A lone tryptophan, set in a helix near a histidine and an arginine, marks the surface of 6-carboxy-5,6,7,8-tetrahydropterin synthase considered here. The binder is a nanobody, numbered sequentially along its chain rather than by an antibody scheme. All structures, and all verdicts on whether binding rises, falls or holds, are computed rather than measured.

Target: MFRITKEFHFSASHQLTHLPPDHQCARLHGHNYVVVVELAAKELNSDGFVRDYHELKPLKDYIDGTFDHRHLNDVLDGYSTAENMAKHFYDWCHARWPEVAAVKVSETPKTWAEYRP

Starting nanobody: EVQLVESGGGLVQPGGSLRLSCVGSGRTVDNYRMGWYRQAPGQEPEFLARIGFFGITDYADSVKGRFTISRDLAKSTVYLQMDYLKPEDTAVYYCNARSKALGEEAWGQGTQVTVSS

Folding the sequences together gives this model.
């Protein structure tokens, strides 16, 4: 099984308004998000790739157009937890590239949430 | 602009099942809150189900346990699986898309479901 990964970044603010008001995440705050997409295949294509990394540009365009420099509460329906974000990006990517095996999302340098079906 | 096309309606006997489909233009299904409503003659429209941006579902009490909303992002399609159909489920069923970011809402033209012996 061959595996490749690519990182994507964006900055955004949000509030998790379903939490108690004194919870830190219920206040307006922001993160520098890291999104890591993992692709896997048993066999390589004719060029020797799982998938050419340049083919992932649509995800960069999606992130730049929809998430980057945004207040997520204004543009997304639902709670923008790292877990929900990881599953969302997985579903979005897998619909376009069947080799997508997992997505993980980081809100801080030392914490990750991963969705792997 | 958002365009929605419903299909899958028809005549079914009580206790039967149908699956409705709603095909959305462009990236509507993965960028909008999608939902199903119905309207019988002389009645007000009734909310049935919705699936949010992060894939979280919500149902009207009248259809919980019988109806299931789902989506296929690769096909830009939202489904309503309807089981254990009753004569009172007879109505025109509408697909709805709503964008929080754009303040936009779109409706399909509807598909007739008739539950009768």
């Amino acid at each position: 099984m061959f595996r490749i990964t690519k990182e994507f970044h964006f900055s955004a603010s949000h509030q998790l308004t379903h939490l108690p008001p004194d919870h830190q995440c219920a206040r307006l705050h922001g993160h520098n998000y890291v999104v890591v997409v993992e692709l896997a295949a048993k066999e390589l294509n004719s060029d020797g790739f799982v998938r050419d990394y340049h083919e992932l540009k649509p995800l960069k365009d999606y992130i730049d157009g929809t998430f980057d420099h945004r207040h997520l509460n204004d543009v997304l329906d639902g709670y923008s937890t790292a877990e929900n974000m990881a599953k969302h990006f997985y579903d979005w990517c897998h619909a376009r590239w069947p080799e997508v095996a997992a997505v993980k999302v980081s809100e801080t340098p030392k914490t990750w949430a991963e969705y792997r079906p | 602009e958002v365009q929605l096309v419903e299909s899958g309606g028809g005549l079914v006997q009580p206790g039967g099942s149908l699956r409705l489909s709603c095909v959305g233009s462009g990236r509507t299904v993965d960028n909008y809150r999608m939902g199903w409503y119905r309207q019988a003659p002389g009645q007000e429209p009734e909310f049935l189900a919705r699936i949010g941006f992060f894939g979280i579902t919500d149902y009207a009490d009248s259809v919980k346990g019988r109806f299931t909303i789902s989506r296929d992002l690769a096909k830009s399609t939202v489904y309503l699986q309807m089981d254990y159909l009753k004569p009172e489920d007879t109505a025109v069923y509408y697909c709805n898309a709503r964008s929080k970011a754009l303040g936009e809402e779109a409706w399909g033209q509807g598909t007739q479901v008739t539950v009768s012996s």

Round 1 makes D30->H in the binder's CDR1 and F53->Y and F54->N in CDR2. The starting design has no reliable placement on the target, so the old residues have no assignable contacts. Predicted binding is worse than that of the start. The variant also lacks a dependable pose, leaving the loss unexplained.

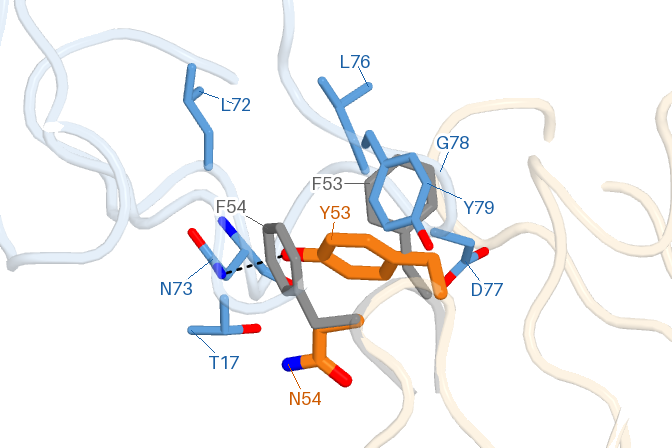
F54->N and F53->Y near target L76, D77 and Y79, with the old binder laid onto the new pose (old side chains gray, new ones orange, target residues blue). Each close-up shows one of several predicted models, with close polar atoms joined by dashes; the description keeps to bonds found in a majority of the models.

Round 2 pairs G52->P with F53->Y, CDR2 neighbours without known partners. The calculation places the pair below the start. Proline restricts the backbone and removes an amide hydrogen, but with the pose still uncertain neither substitution can be blamed.

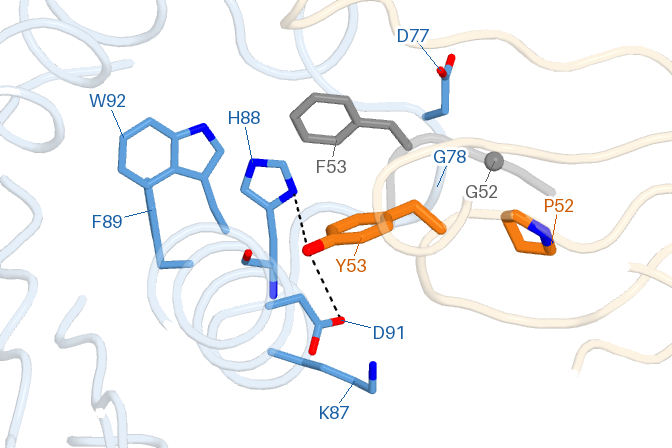
F53->Y and G52->P with target D77, H88 and W92.

Round 3 combines R27->Y in CDR1 with G52->R in CDR2, again with no established contacts. This variant is predicted to bind worse. No credible pose emerges to show why, and the start remains the running best.

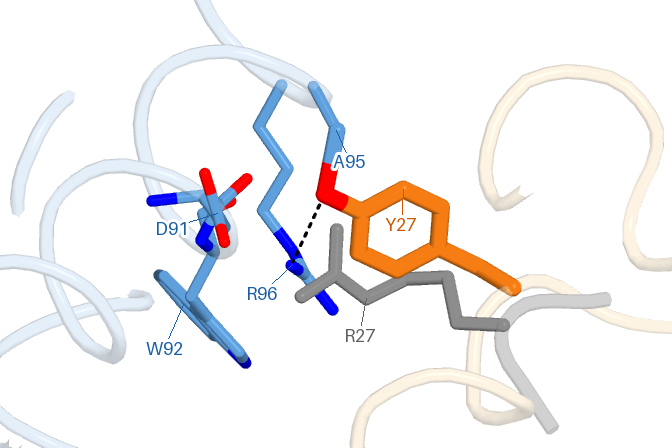
R27->Y near target W92, A95 and R96, with the old binder laid onto the new pose.

Round 4 introduces F53->L in CDR2 and L102->R in CDR3 of the still unplaced binder. With both present, it is predicted to bind far better, and both are carried forward. A defined pose appears: L53 rests against target V75 and L76, its backbone hydrogen-bonding to D77 and H88, while R102 lies against target G65. Flexible leucine may fit this nonpolar patch where a rigid ring cannot, though this round cannot divide the credit.

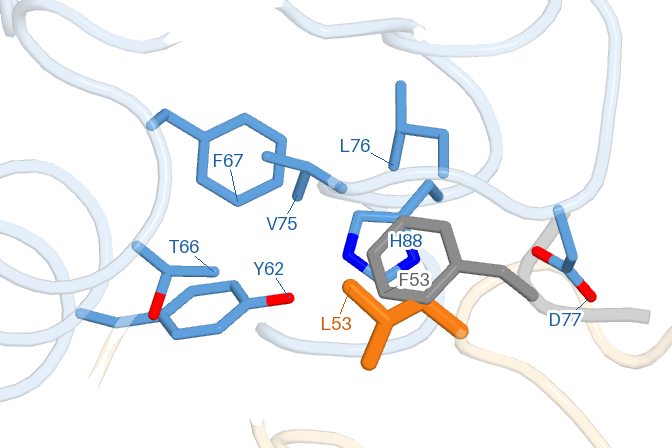
F53->L with target V75, L76, D77 and H88.

Round 5 concerns N31->S in CDR1, where the asparagine touches target Y62 and hydrogen-bonds to W92. Relative to the running best, predicted affinity is raised, and S31 is kept. Serine preserves both contacts, while binder R27 gains hydrogen bonds with target A95 and R96 and packs against the latter. The shorter side chain may let CDR1 settle closer to the helix.

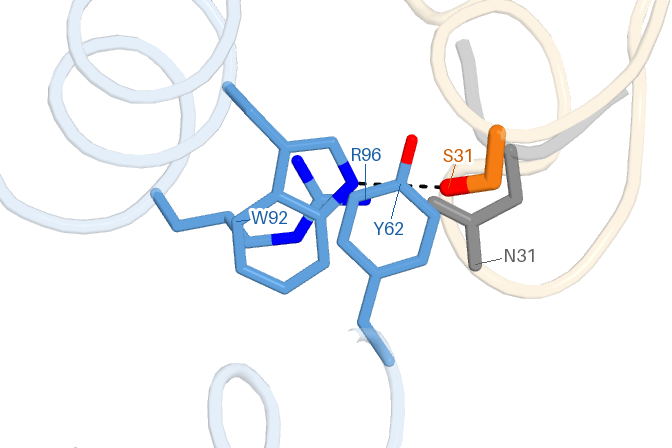
N31->S with target Y62, W92 and R96.

Round 6 makes D30->G and M34->I in CDR1 and R98->Y in CDR3. Only D30 has steady contacts, packing and hydrogen-bonding with target W92 and forming a salt bridge with R96. The resulting binder is expected to grip more firmly, and all three substitutions stay. G30 merely grazes target Y62, H88 and W92, while I34 and Y98 make no lasting contact. Binder G55 loses a hydrogen bond to target D77, but L53 now packs against H88 and K100 pairs with D74. The benefit may come indirectly, through loop shape.

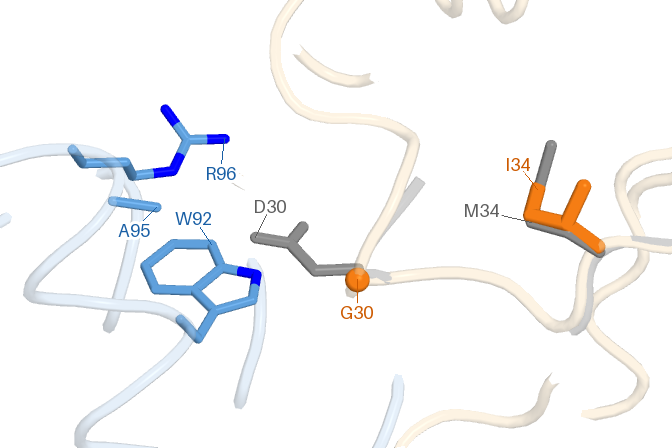
D30->G and M34->I with target W92, A95 and R96.

Round 7 applies F54->L and G55->D in CDR2. F54 nestles among target L76, D77, G78, N84, M85 and H88 and bonds to D77 through its backbone; G55 only brushes D77. Modelled binding is far worse than that of the running best. L54 keeps just L76, G78 and N84, D55 approaches the like-charged target D91, and binder S31 loses its contacts. An underfilled pocket and charge repulsion could both contribute.

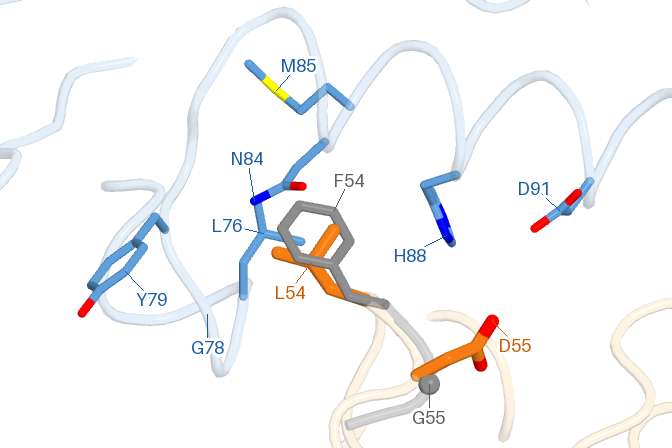
F54->L and G55->D with target L76, M85, H88 and D91.

Round 8 joins L53->I and I56->D in CDR2 with A101->L in CDR3. L53 packs against target L76 and H88, I56 against D77, and A101 against T66 and R70, each also making backbone hydrogen bonds. The prediction falls far below the running best. I53 no longer packs on H88, D56 moves to G78 and Y79, and L101 reaches V75. Binder R33 gains a salt bridge to target D77, but G52 loses its bond there and S31 disengages. The new contacts apparently fail to repay this rearrangement.

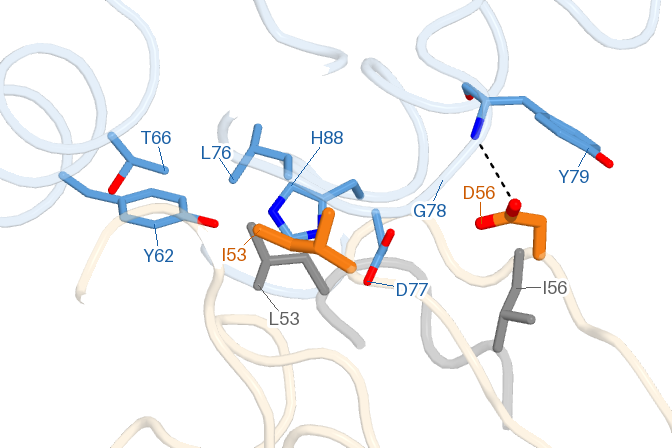
L53->I and I56->D with target L76, D77, Y79 and H88.

Round 9 tests L53->S alone, replacing the leucine that lies against target L76 and H88. In the prediction, the variant binds far worse, and it has no reliable pose. Serine is presumably too small and polar to cover this patch.

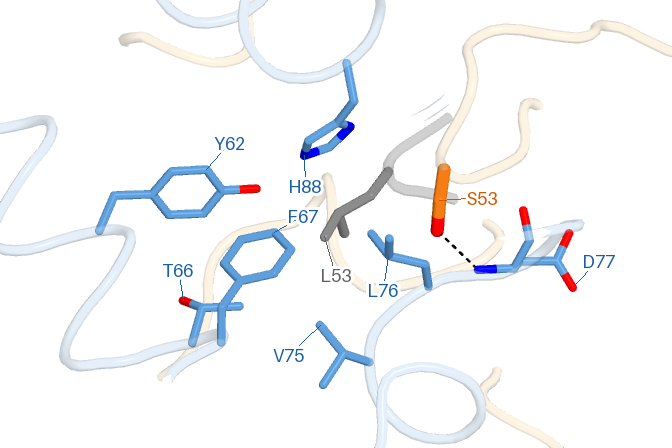
L53->S with target L76, D77 and H88.

Round 10 makes L53->F at the same contact with target L76 and H88, restoring the starting residue. With it, the binder is expected to bind far worse, and the pose again becomes uncertain. This isolates the value of leucine and suggests that shape matters as well as hydrophobicity.

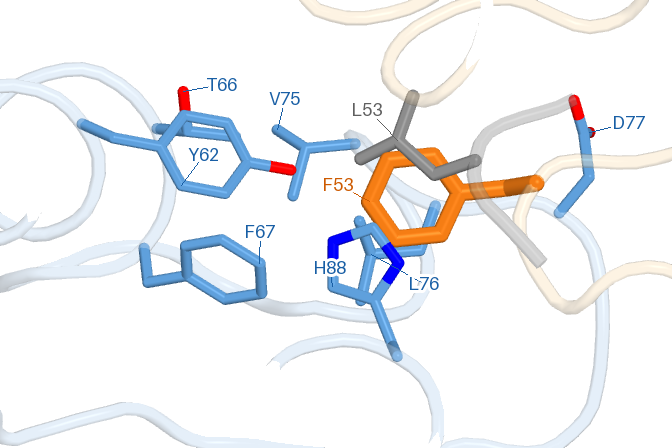
L53->F with target V75, L76 and H88.

Round 11 couples F54->N with R102->S. F54 occupies the pocket between target L76, M85 and H88, while R102 touches target G65 and hydrogen-bonds to T66. Computed affinity is greatly lowered, and no trustworthy pose remains. Both replacements are smaller and polar, so lost packing at either position could be responsible.

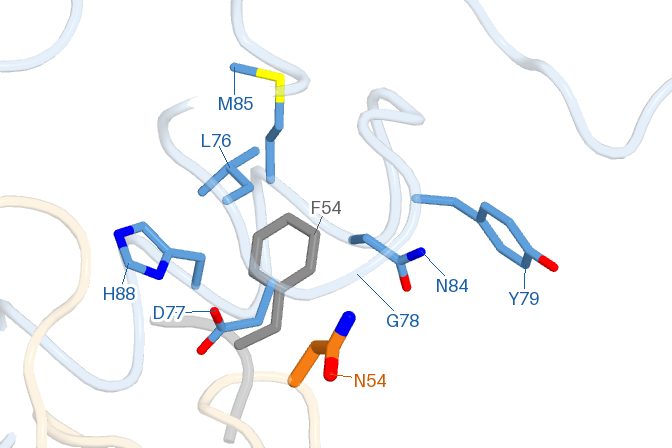
F54->N with target L76, N84, M85 and H88.

Round 12 makes L53->V and G55->Y, altering the contact with target L76 and H88 and the glycine that skims D77. The binder is predicted to grip far less firmly and cannot be placed reliably. Valine may be too short, or tyrosine too bulky for the turn.

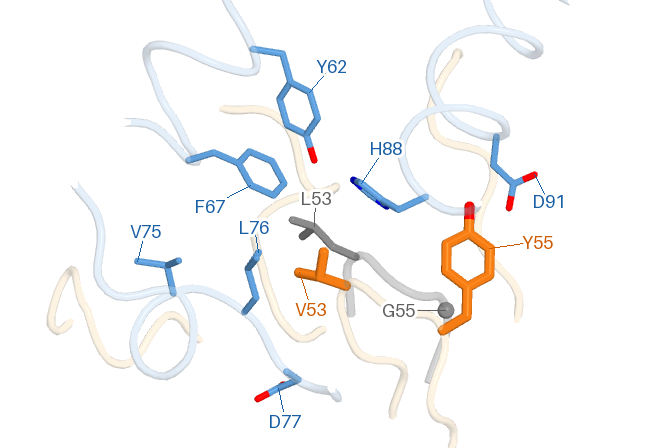
L53->V and G55->Y with target L76, D77, H88 and D91.

Round 13 spans all three CDRs with S31->R, F54->N and A101->T. The old residues meet target Y62 and W92, the pocket beside M85, and T66 and R70, respectively. Predicted binding is far worse, with no dependable pose. Losing the F54 ring is a plausible cause, although crowding at binder positions 31 and 101 cannot be excluded.

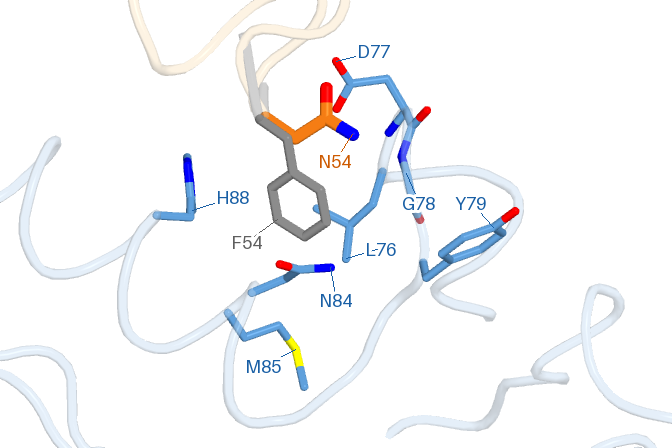
F54->N near target L76, M85 and H88, with the variant laid onto the earlier design's pose.

Round 14 reverts S31->N and I34->M and adds I56->N. S31 contacts target Y62 and W92, I34 has no steady partner, and I56 lies against target D77 and bonds to it through its backbone. The calculation puts this variant far below the running best. N31 adds a hydrogen bond to R96 and N56 bonds to the D77 backbone, but binder G52, L53 and F54 all lose their backbone bonds to D77. Disruption of that network may outweigh the additions.

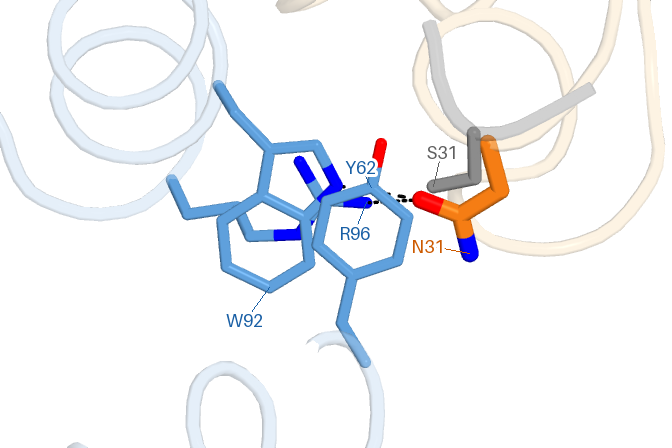
S31->N with target Y62, W92 and R96.

Round 15 makes R102->Y, where the arginine touches target G65 and hydrogen-bonds to T66. The variant is expected to bind far worse. Tyrosine retains both contacts, and at target R96 a hydrogen bond from binder T28 replaces packing by R27. These contacts do not explain the drop, though the lost positive charge may matter near target D61.

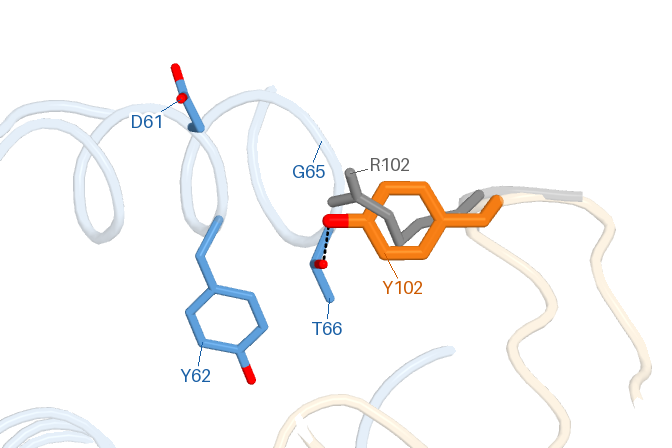
R102->Y with target D61, G65 and T66.

Round 16 introduces R27->K and T28->D in CDR1. R27 leans on target R96, while T28 has no steady contact. With the pair in place, the binder is predicted to bind better, and both are adopted. K27 keeps the packing and hydrogen-bonds with A95 and R96, and D28 forms a salt bridge with R96, although binder K100 loses its bridge to target D74. Charge pairing with R96 is a likely reason, but neither substitution is tested alone.

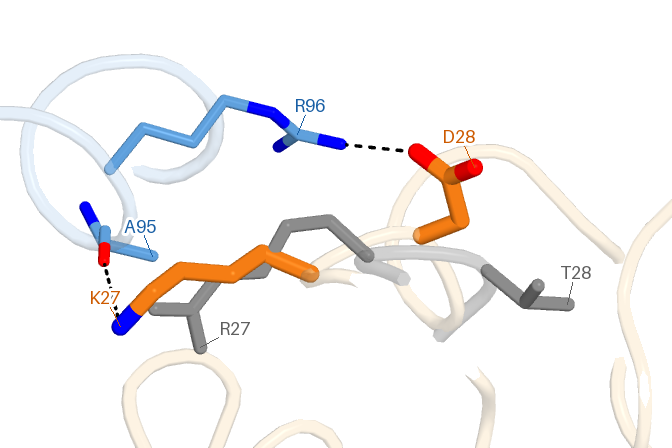
R27->K and T28->D with target A95 and R96.

Round 17 makes D58->K in CDR2, at a residue with no steady target contact. Predicted affinity is essentially neither raised nor lowered, and D58 stays. Lysine also finds no partner, so the charge reversal is probably too remote to matter.

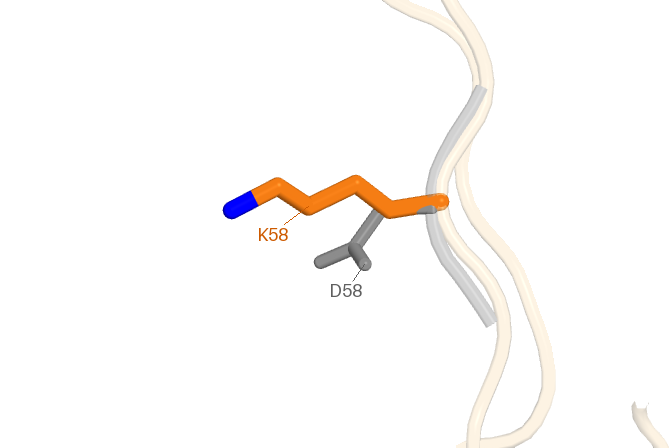
D58->K, with no target residue close enough to be drawn.

The best design overall is that of round 16, with a confidently modelled interface and far better predicted binding than the start. It carries R27->K, T28->D, D30->G, N31->S, M34->I, F53->L, R98->Y and L102->R.

Final nanobody: EVQLVESGGGLVQPGGSLRLSCVGSGKDVGSYRIGWYRQAPGQEPEFLARIGLFGITDYADSVKGRFTISRDLAKSTVYLQMDYLKPEDTAVYYCNAYSKARGEEAWGQGTQVTVSS

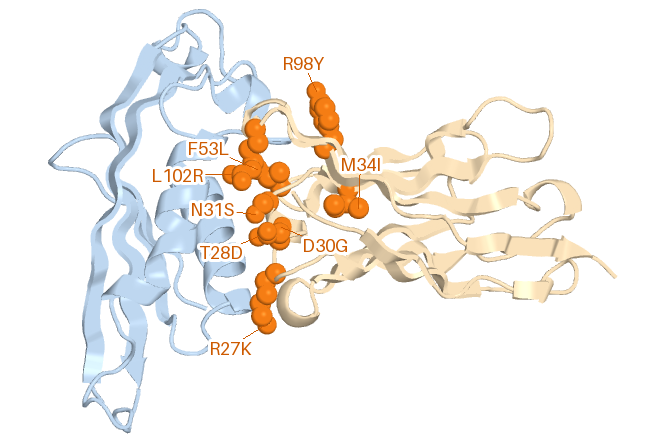
The final complex, with the target pale blue, the binder pale orange and side chains that differ from the start as orange spheres.

For this target, the predictions favor an interface centred on CDR2. Leucine at binder position 53 covers target L76 and H88, phenylalanine at 54 fills the adjoining pocket toward M85, and the backbones of 52, 53, 54 and 56 hydrogen-bond to target D77. In CDR1, they favor a small polar residue at 31 against target Y62 and W92, and lysine at 27 with aspartate at 28 around target R96. Binder A101 against target T66 and R70, and framework L73 against target D91, complete the interface. Arginine is preferred to tyrosine at 102, although it has no steady contact in the final model.

The predictions argue against serine or phenylalanine at binder position 53. Less directly, because these come only in combinations, they disfavor isoleucine or valine at 53, smaller residues at 54, acidic or bulky residues at 55, polar residues at 56 and larger ones at 101. Extra contacts are best avoided when they come at the expense of the backbone bonds to target D77.